Q: What is the target, and where does the binder sit?

A: It is a cytochrome c domain-containing protein from Deinococcus. The site spans helices and loops that mix charged, aromatic and aliphatic side chains. Every structure and binding outcome here is computed, not measured.

Q: The target sequence is: MKRTLPALALLGSSVALAALATTPVFTKAQADAGAKVYKAQCAACHGTKLNNGGAPKLAGPDFMKKWSAPTLDDFYFIMHTTMPQTKPGSLTEKEALNVLAYILQQNSFKPGTKALTLKALKGYHFKK

The starting minibinder, 83 residues long, is: MTPEEAMQKLIELAEQIKDDEELEAFVDEIVEDEPQPVIQAFQKFLDSLQNAPDEENDPYDIKMILITIRIMRLLEKRKEELQ

Predicted starting complex, target first:
């Protein structure tokens, strides 16, 4: 009787939680705030469609494939430290997180009730 | 080290699996000289990999993206430690 309870809990918890933790979460409010920052700070180079400027694409299948293996923490690091190229590092952490949420939404990730946080980024990828 | 030398070393490291000691030695050499031109070269390289057409799934491009980011993160960490 007691053997089934501990083994079942350990087996199910480890595998199921790891698989479920891969989908990025963010709020609509973050994405909406990110859209404003993107228009003001990013769109001149990356384009209003995230793929129609002179700078690297931030949306579409090529972008999703190239950024599927790095974590969102890796993407955040590159974006926050190197962008905008005219003033690298000028976005606040909140602004950069909000831009990241906007980029997620523009790549067909759906907003939800939990906010995107810096701590969670290491567990996420640009993959569904 | 020059940006050109750093790029050649980055490619060598990516083509052969190296331990963390070799990555840290590489990062130390960059930081001890003038790191900003090297960081800019790595960023331009990362941009070129992101813009390359993905008509074929190219594991090489993905591998280069990962190691370039890894090295750039180590560079930033080491710069903070020296300041």
């Amino acid at each position: 009787m007691k053997r089934t309870l501990p083994a079942l809990a350990l087996l199910g918890s480890s595998v199921a939680l790891a698989a479920l933790a891969t989908t990025p979460v963010f709020t609509k409010a973050q994405a909406d705030a990110g859209a404003k920052v993107y228009k003001a700070q990013c769109a001149a180079c990356h384009g209003t469609k995230l793929n129609n400027g002179g700078a690297p694409k931030l949306a579409g299948p090529d972008f999703m494939k190239k950024w599927s293996a790095p974590t969102l923490d890796d993407f955040y690091f590159i974006m926050h430290t190197t962008m905008p190229q005219t003033k690298p590092g000028s976005l606040t952490e909140k602004e950069a997180l909000n831009v990241l949420a906007y980029i997620l939404q523009q790549n067909s990730f759906k907003p939800g009730t939990k906010a995107l946080t810096l701590k969670a980024l290491k567990g996420y990828h640009f993959k569904k | 080290m020059t940006p050109e030398e750093a790029m050649q070393k980055l490619i060598e490291l990516a083509e052969q699996i190296k331990d963390d000691e070799e990555l840290e030695a590489f990062v130390d050499e960059i930081v001890e000289d003038e790191p900003q031109p090297v960081i800019q070269a790595f960023q331009k390289f990362l941009d070129s990999l992101q813009n390359a057409p993905d008509e074929e799934n190219d594991p090489y491009d993905i591998k280069m993206i990962l190691i370039t980011i890894r090295i750039m993160r180590l560079l930033e960490k080491r710069k903070e430690e020296l300041q």

What happens when binder Leu46 goes to Met and Glu55 to Asp?

A: Predicted binding is improved, and this mutant becomes the incumbent, the design to build on and beat. In helix 3, Leu46 rests against target Ile78, whereas the flexible Met reaches target Trp67. Loop position 55 makes no lasting contact either way. Binder Asp47, Asp58 and Met72 add contacts with target Gln85, Lys65 and Phe77, respectively. Neither mutation can be credited alone.

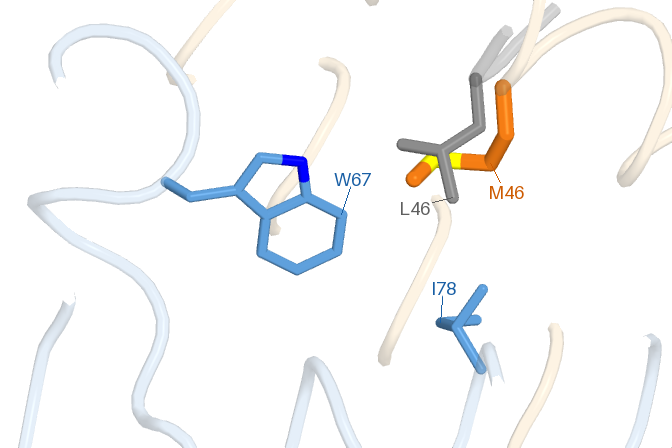
Leu46 to Met near target Trp67 and Ile78, with the old side chain gray, the new one orange and target residues blue. These views use one predicted model apiece and draw its polar contacts as dashes; the text follows the consensus of the predictions, so the two can differ.

Q: And Met46 to Ile?

A: It scores below the incumbent. Ile trades target Trp67 for Ile78, and binder Gln50 loses its hydrogen bond to that tryptophan. A branched side chain may fit less well here.

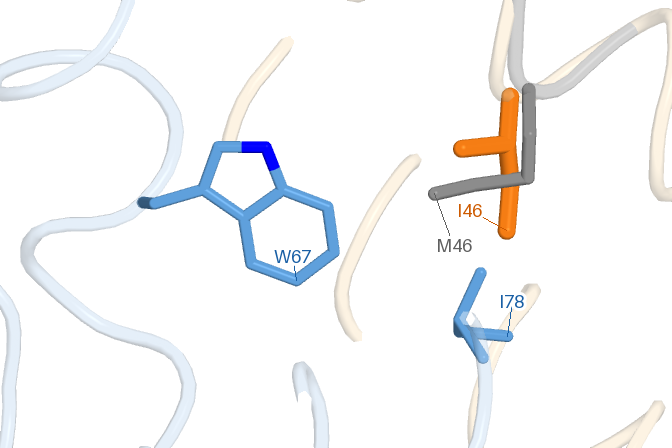
Met46 to Ile, with target Trp67 and Ile78.

Q: What about Asp47 to His, next door?

A: Predicted binding is unchanged, so Asp stays. His keeps the contacts with target Pro56 and Gln85 and adds Met83, but binder Asp58 loses target Lys65. The effects may cancel.

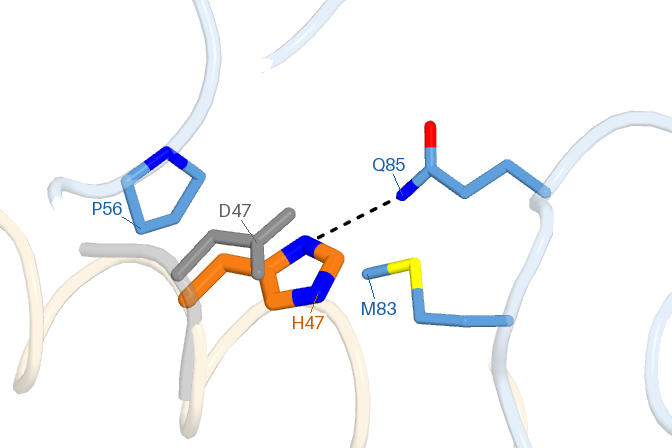
Asp47 to His, with target Pro56, Met83 and Gln85.

Q: How does Asp61 to Glu fare, in helix 4?

A: The calculation disfavors it. The longer Glu forms a salt bridge with target Lys66, which Asp only grazes, while binder Asp58 loses its bridge to target Lys65. A new charge pair need not be a net gain.

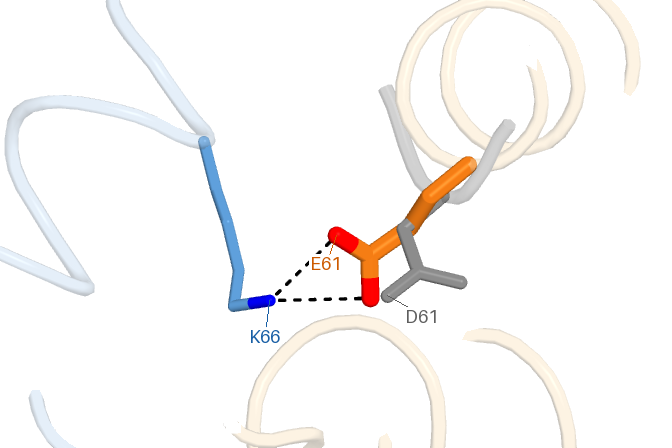
Asp61 to Glu, with target Lys66.

Q: Asn51 to Ser, in helix 3?

A: It is predicted to be harmless, but is not kept. Asn lies against target Pro56 and the shorter Ser scarcely reaches it, so this contact seems dispensable.

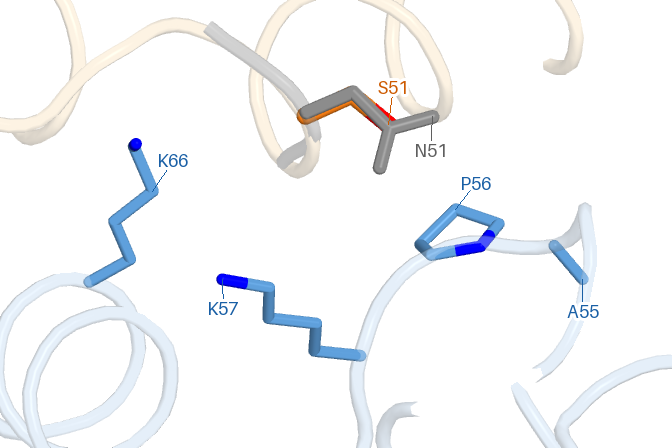
Asn51 to Ser, with target Ala55, Pro56, Lys57 and Lys66.

Q: What does Ile65 to His do?

A: It brings a large predicted loss. From helix 4, Ile presses against target Lys66, whose long carbon chain offers a greasy surface. A polar ring probably suits that poorly, though the mutant cannot be placed reliably on the target.

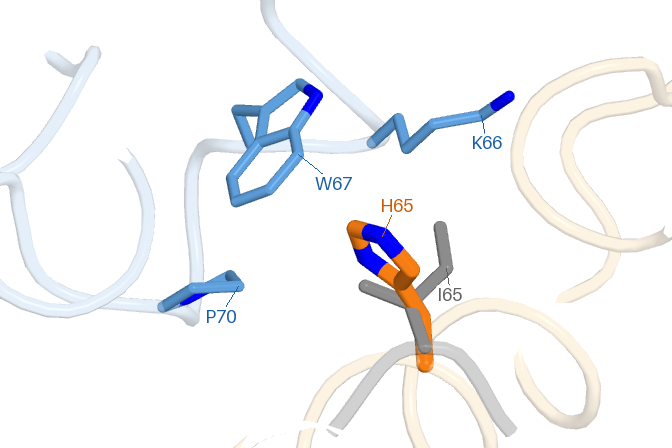
Ile65 to His, with target Lys66, Trp67 and Pro70.

Q: And binder Leu66 to Ala?

A: It scores far below the incumbent. Leu covers target Ala69 and Pro70, while Ala holds no stable contact, presumably being too short for this nonpolar patch.

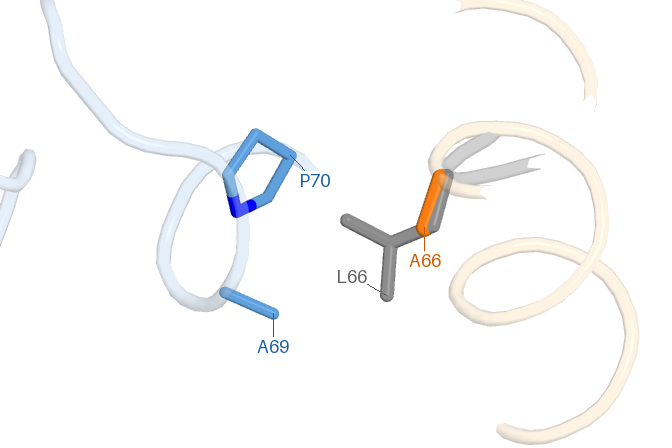
Leu66 to Ala, with target Ala69 and Pro70.

Q: What about Asp58 to Leu?

A: The calculation favors it, and it joins the incumbent. Early in helix 4, Leu gives up the salt bridge to target Lys65 but lies against both Lys65 and Lys66. Covering the lysines' carbon chains may be worth more than pairing with one charged tip.

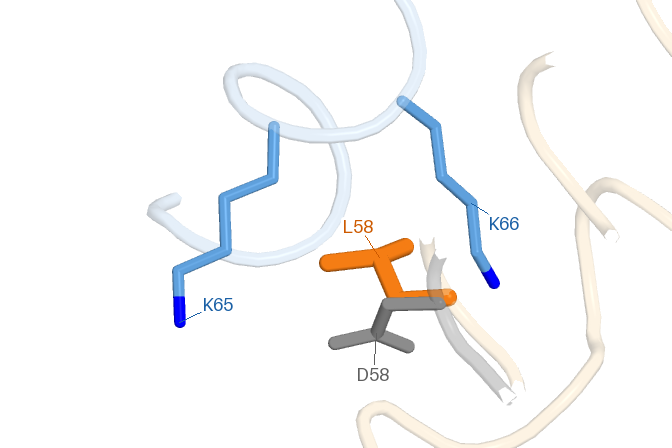
Asp58 to Leu, with target Lys65 and Lys66.

Q: Binder Arg73 to Trp?

A: Predicted binding is sharply reduced. This helix 4 arginine forms salt bridges with target Asp73 and Asp74, hydrogen-bonds to the backbone of the former and leans on target Phe77. Trp lacks the charge, and the mutant's placement is uncertain.

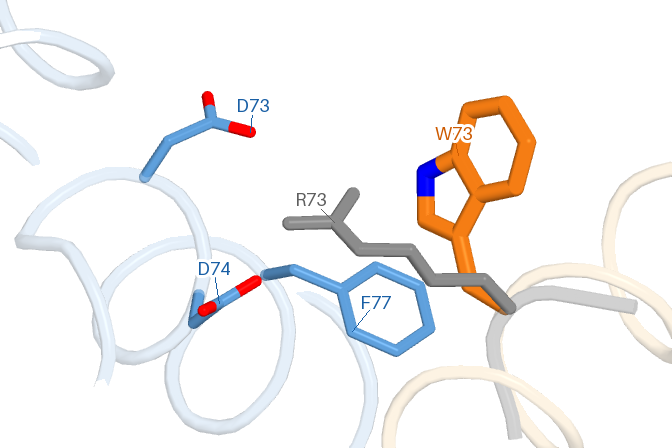
Arg73 to Trp, overlaid on the incumbent's pose, with target Asp73, Asp74 and Phe77.

Q: How about Asp28 to Asn?

A: It is predicted to be helpful and is carried forward. Neither residue, in helix 2, keeps any contact with the target. A negative charge disappears, but the contacts do not explain the gain.

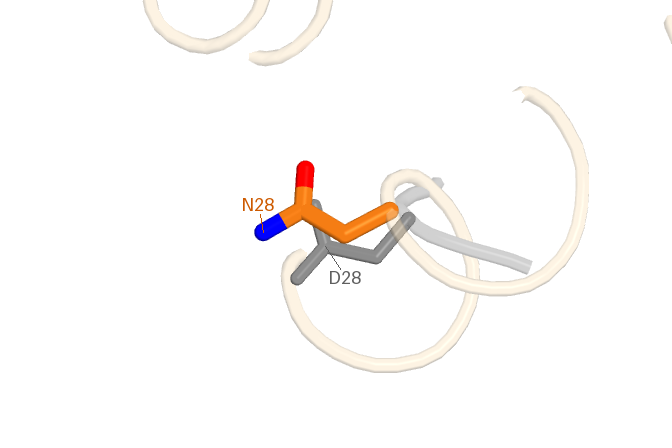
Asp28 to Asn, with no target residue near enough to draw.

Q: And Ala52 to Asp, in the loop after helix 3?

A: The calculation strongly disfavors it. The backbone hydrogen bond to target Lys66 survives, but binder Asp55 replaces Asp54 beside target Lys65 and Asp62. Another carboxylate may unsettle this already acidic loop.

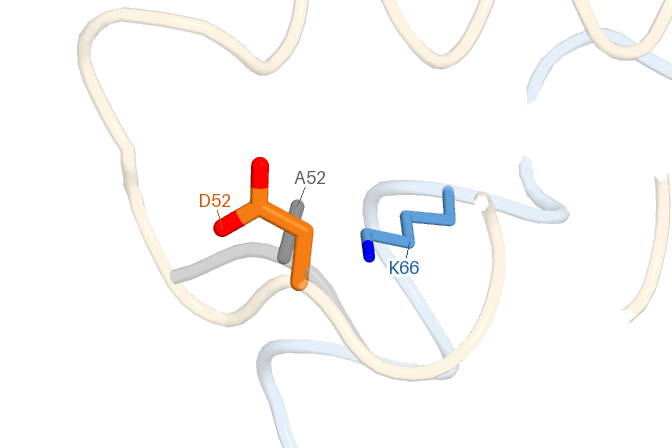
Ala52 to Asp, with target Lys66.

Q: What if Leu49 to His comes with Arg73 to Glu?

A: The pair scores far below the incumbent, with no trustworthy placement. Leu49, in helix 3, hydrogen-bonds through its backbone to target Lys66. Glu73 would face the target aspartates that Arg pairs with, so repulsion is plausible, but the two mutations' shares cannot be separated.

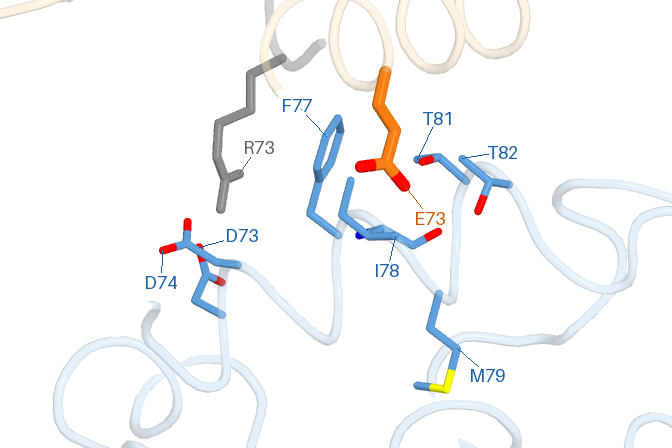
Arg73 to Glu, overlaid on the incumbent's pose, with target residues including Asp73, Asp74 and Phe77.

Q: Arg73 to Met, on its own?

A: This is a large predicted loss, and the binding arrangement is unclear. Met is long and flexible but cannot form Arg's salt bridges, which suggests that the charged end matters.

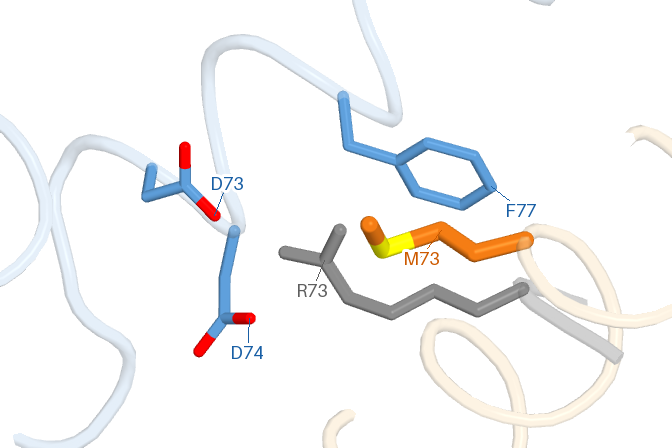
Arg73 to Met, overlaid on the incumbent's pose, with target Asp73, Asp74 and Phe77.

Q: What of binder Leu66 to Tyr?

A: It is predicted to be very harmful. Tyr leaves target Ala69 and Pro70 and merely brushes Asp74. Its ring is perhaps too bulky for the space Leu fills.

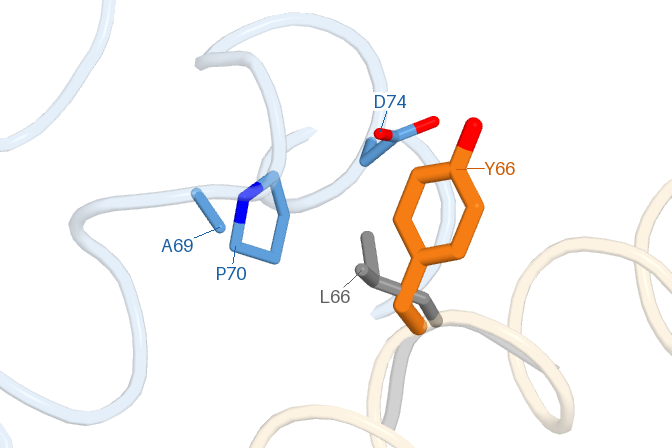
Leu66 to Tyr, with target Ala69, Pro70 and Asp74.

Q: Glu76 to His, farther along helix 4?

A: It scores level with the incumbent, so Glu remains. Both touch target Phe77; His adds Thr81, while binder Asp47 slips off target Pro56. The negative charge appears unnecessary.

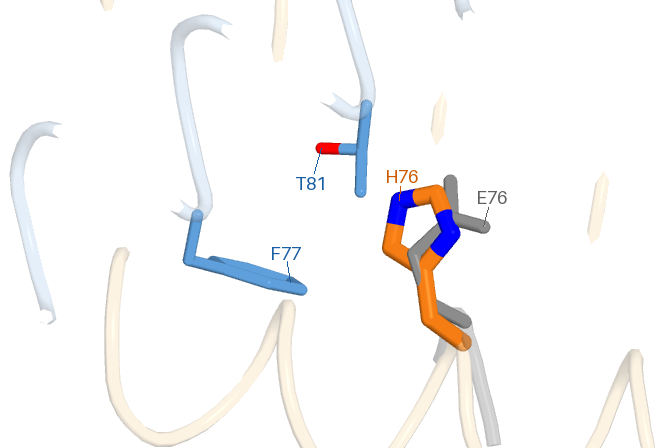
Glu76 to His, with target Phe77 and Thr81.

Q: And Gln50 to Asp, in helix 3?

A: Predicted binding is reduced. Asp still meets target Pro56 but loses the hydrogen bonds to target Trp67 and Lys66, the latter a backbone bond. Gln's reach and amide probably both help.

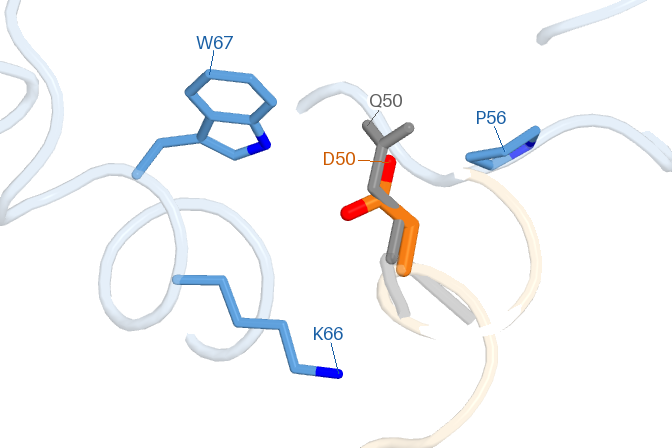
Gln50 to Asp, with target Pro56, Lys66 and Trp67.

Q: What about Leu66 to Arg together with Met72 to Val?

A: Predicted binding falls steeply. Arg still touches target Ala69 and Pro70 but brings charge to a nonpolar patch. Val, also in helix 4, keeps target Ile78 and loses Phe77. Either or both could be responsible.

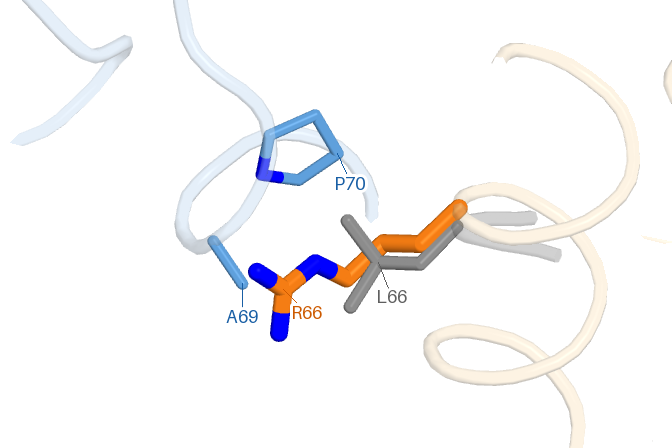
Leu66 to Arg, with target Ala69 and Pro70.

Q: Which design comes out on top?

A: The one carrying Leu46 to Met, Glu55 to Asp, Asp58 to Leu and Asp28 to Asn. It scores far above the start, with a confidently predicted interface. Its sequence is: MTPEEAMQKLIELAEQIKDDEELEAFVNEIVEDEPQPVIQAFQKFMDSLQNAPDDENLPYDIKMILITIRIMRLLEKRKEELQ

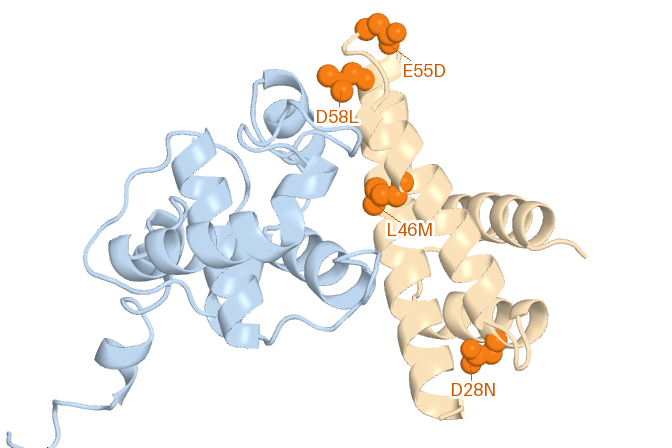
The final complex, with the target pale blue, the binder pale orange and side chains that differ from the start as orange spheres.

Q: So what does this target want from a binder?

A: The predictions favor a nonpolar face on helix 4: Leu58 and Ile65 along the target's lysines, and a medium-sized Leu66 over target Ala69 and Pro70. Binder Ile69 and Met72 cover target Ile78, though neither is varied alone. Beside them, the calculation strongly prefers a positive Arg73 against target Asp73 and Asp74. On helix 3, it favors Met over Ile at 46 and a hydrogen-bonding Gln50, both meeting target Trp67. Binder positions 47, 51 and 76 look more tolerant.

On the binder, the predictions argue against losing the charge at 73, a much smaller or bulkier residue at 66, His at 65, Asp at 50 or 52, and lengthening Asp61 to Glu.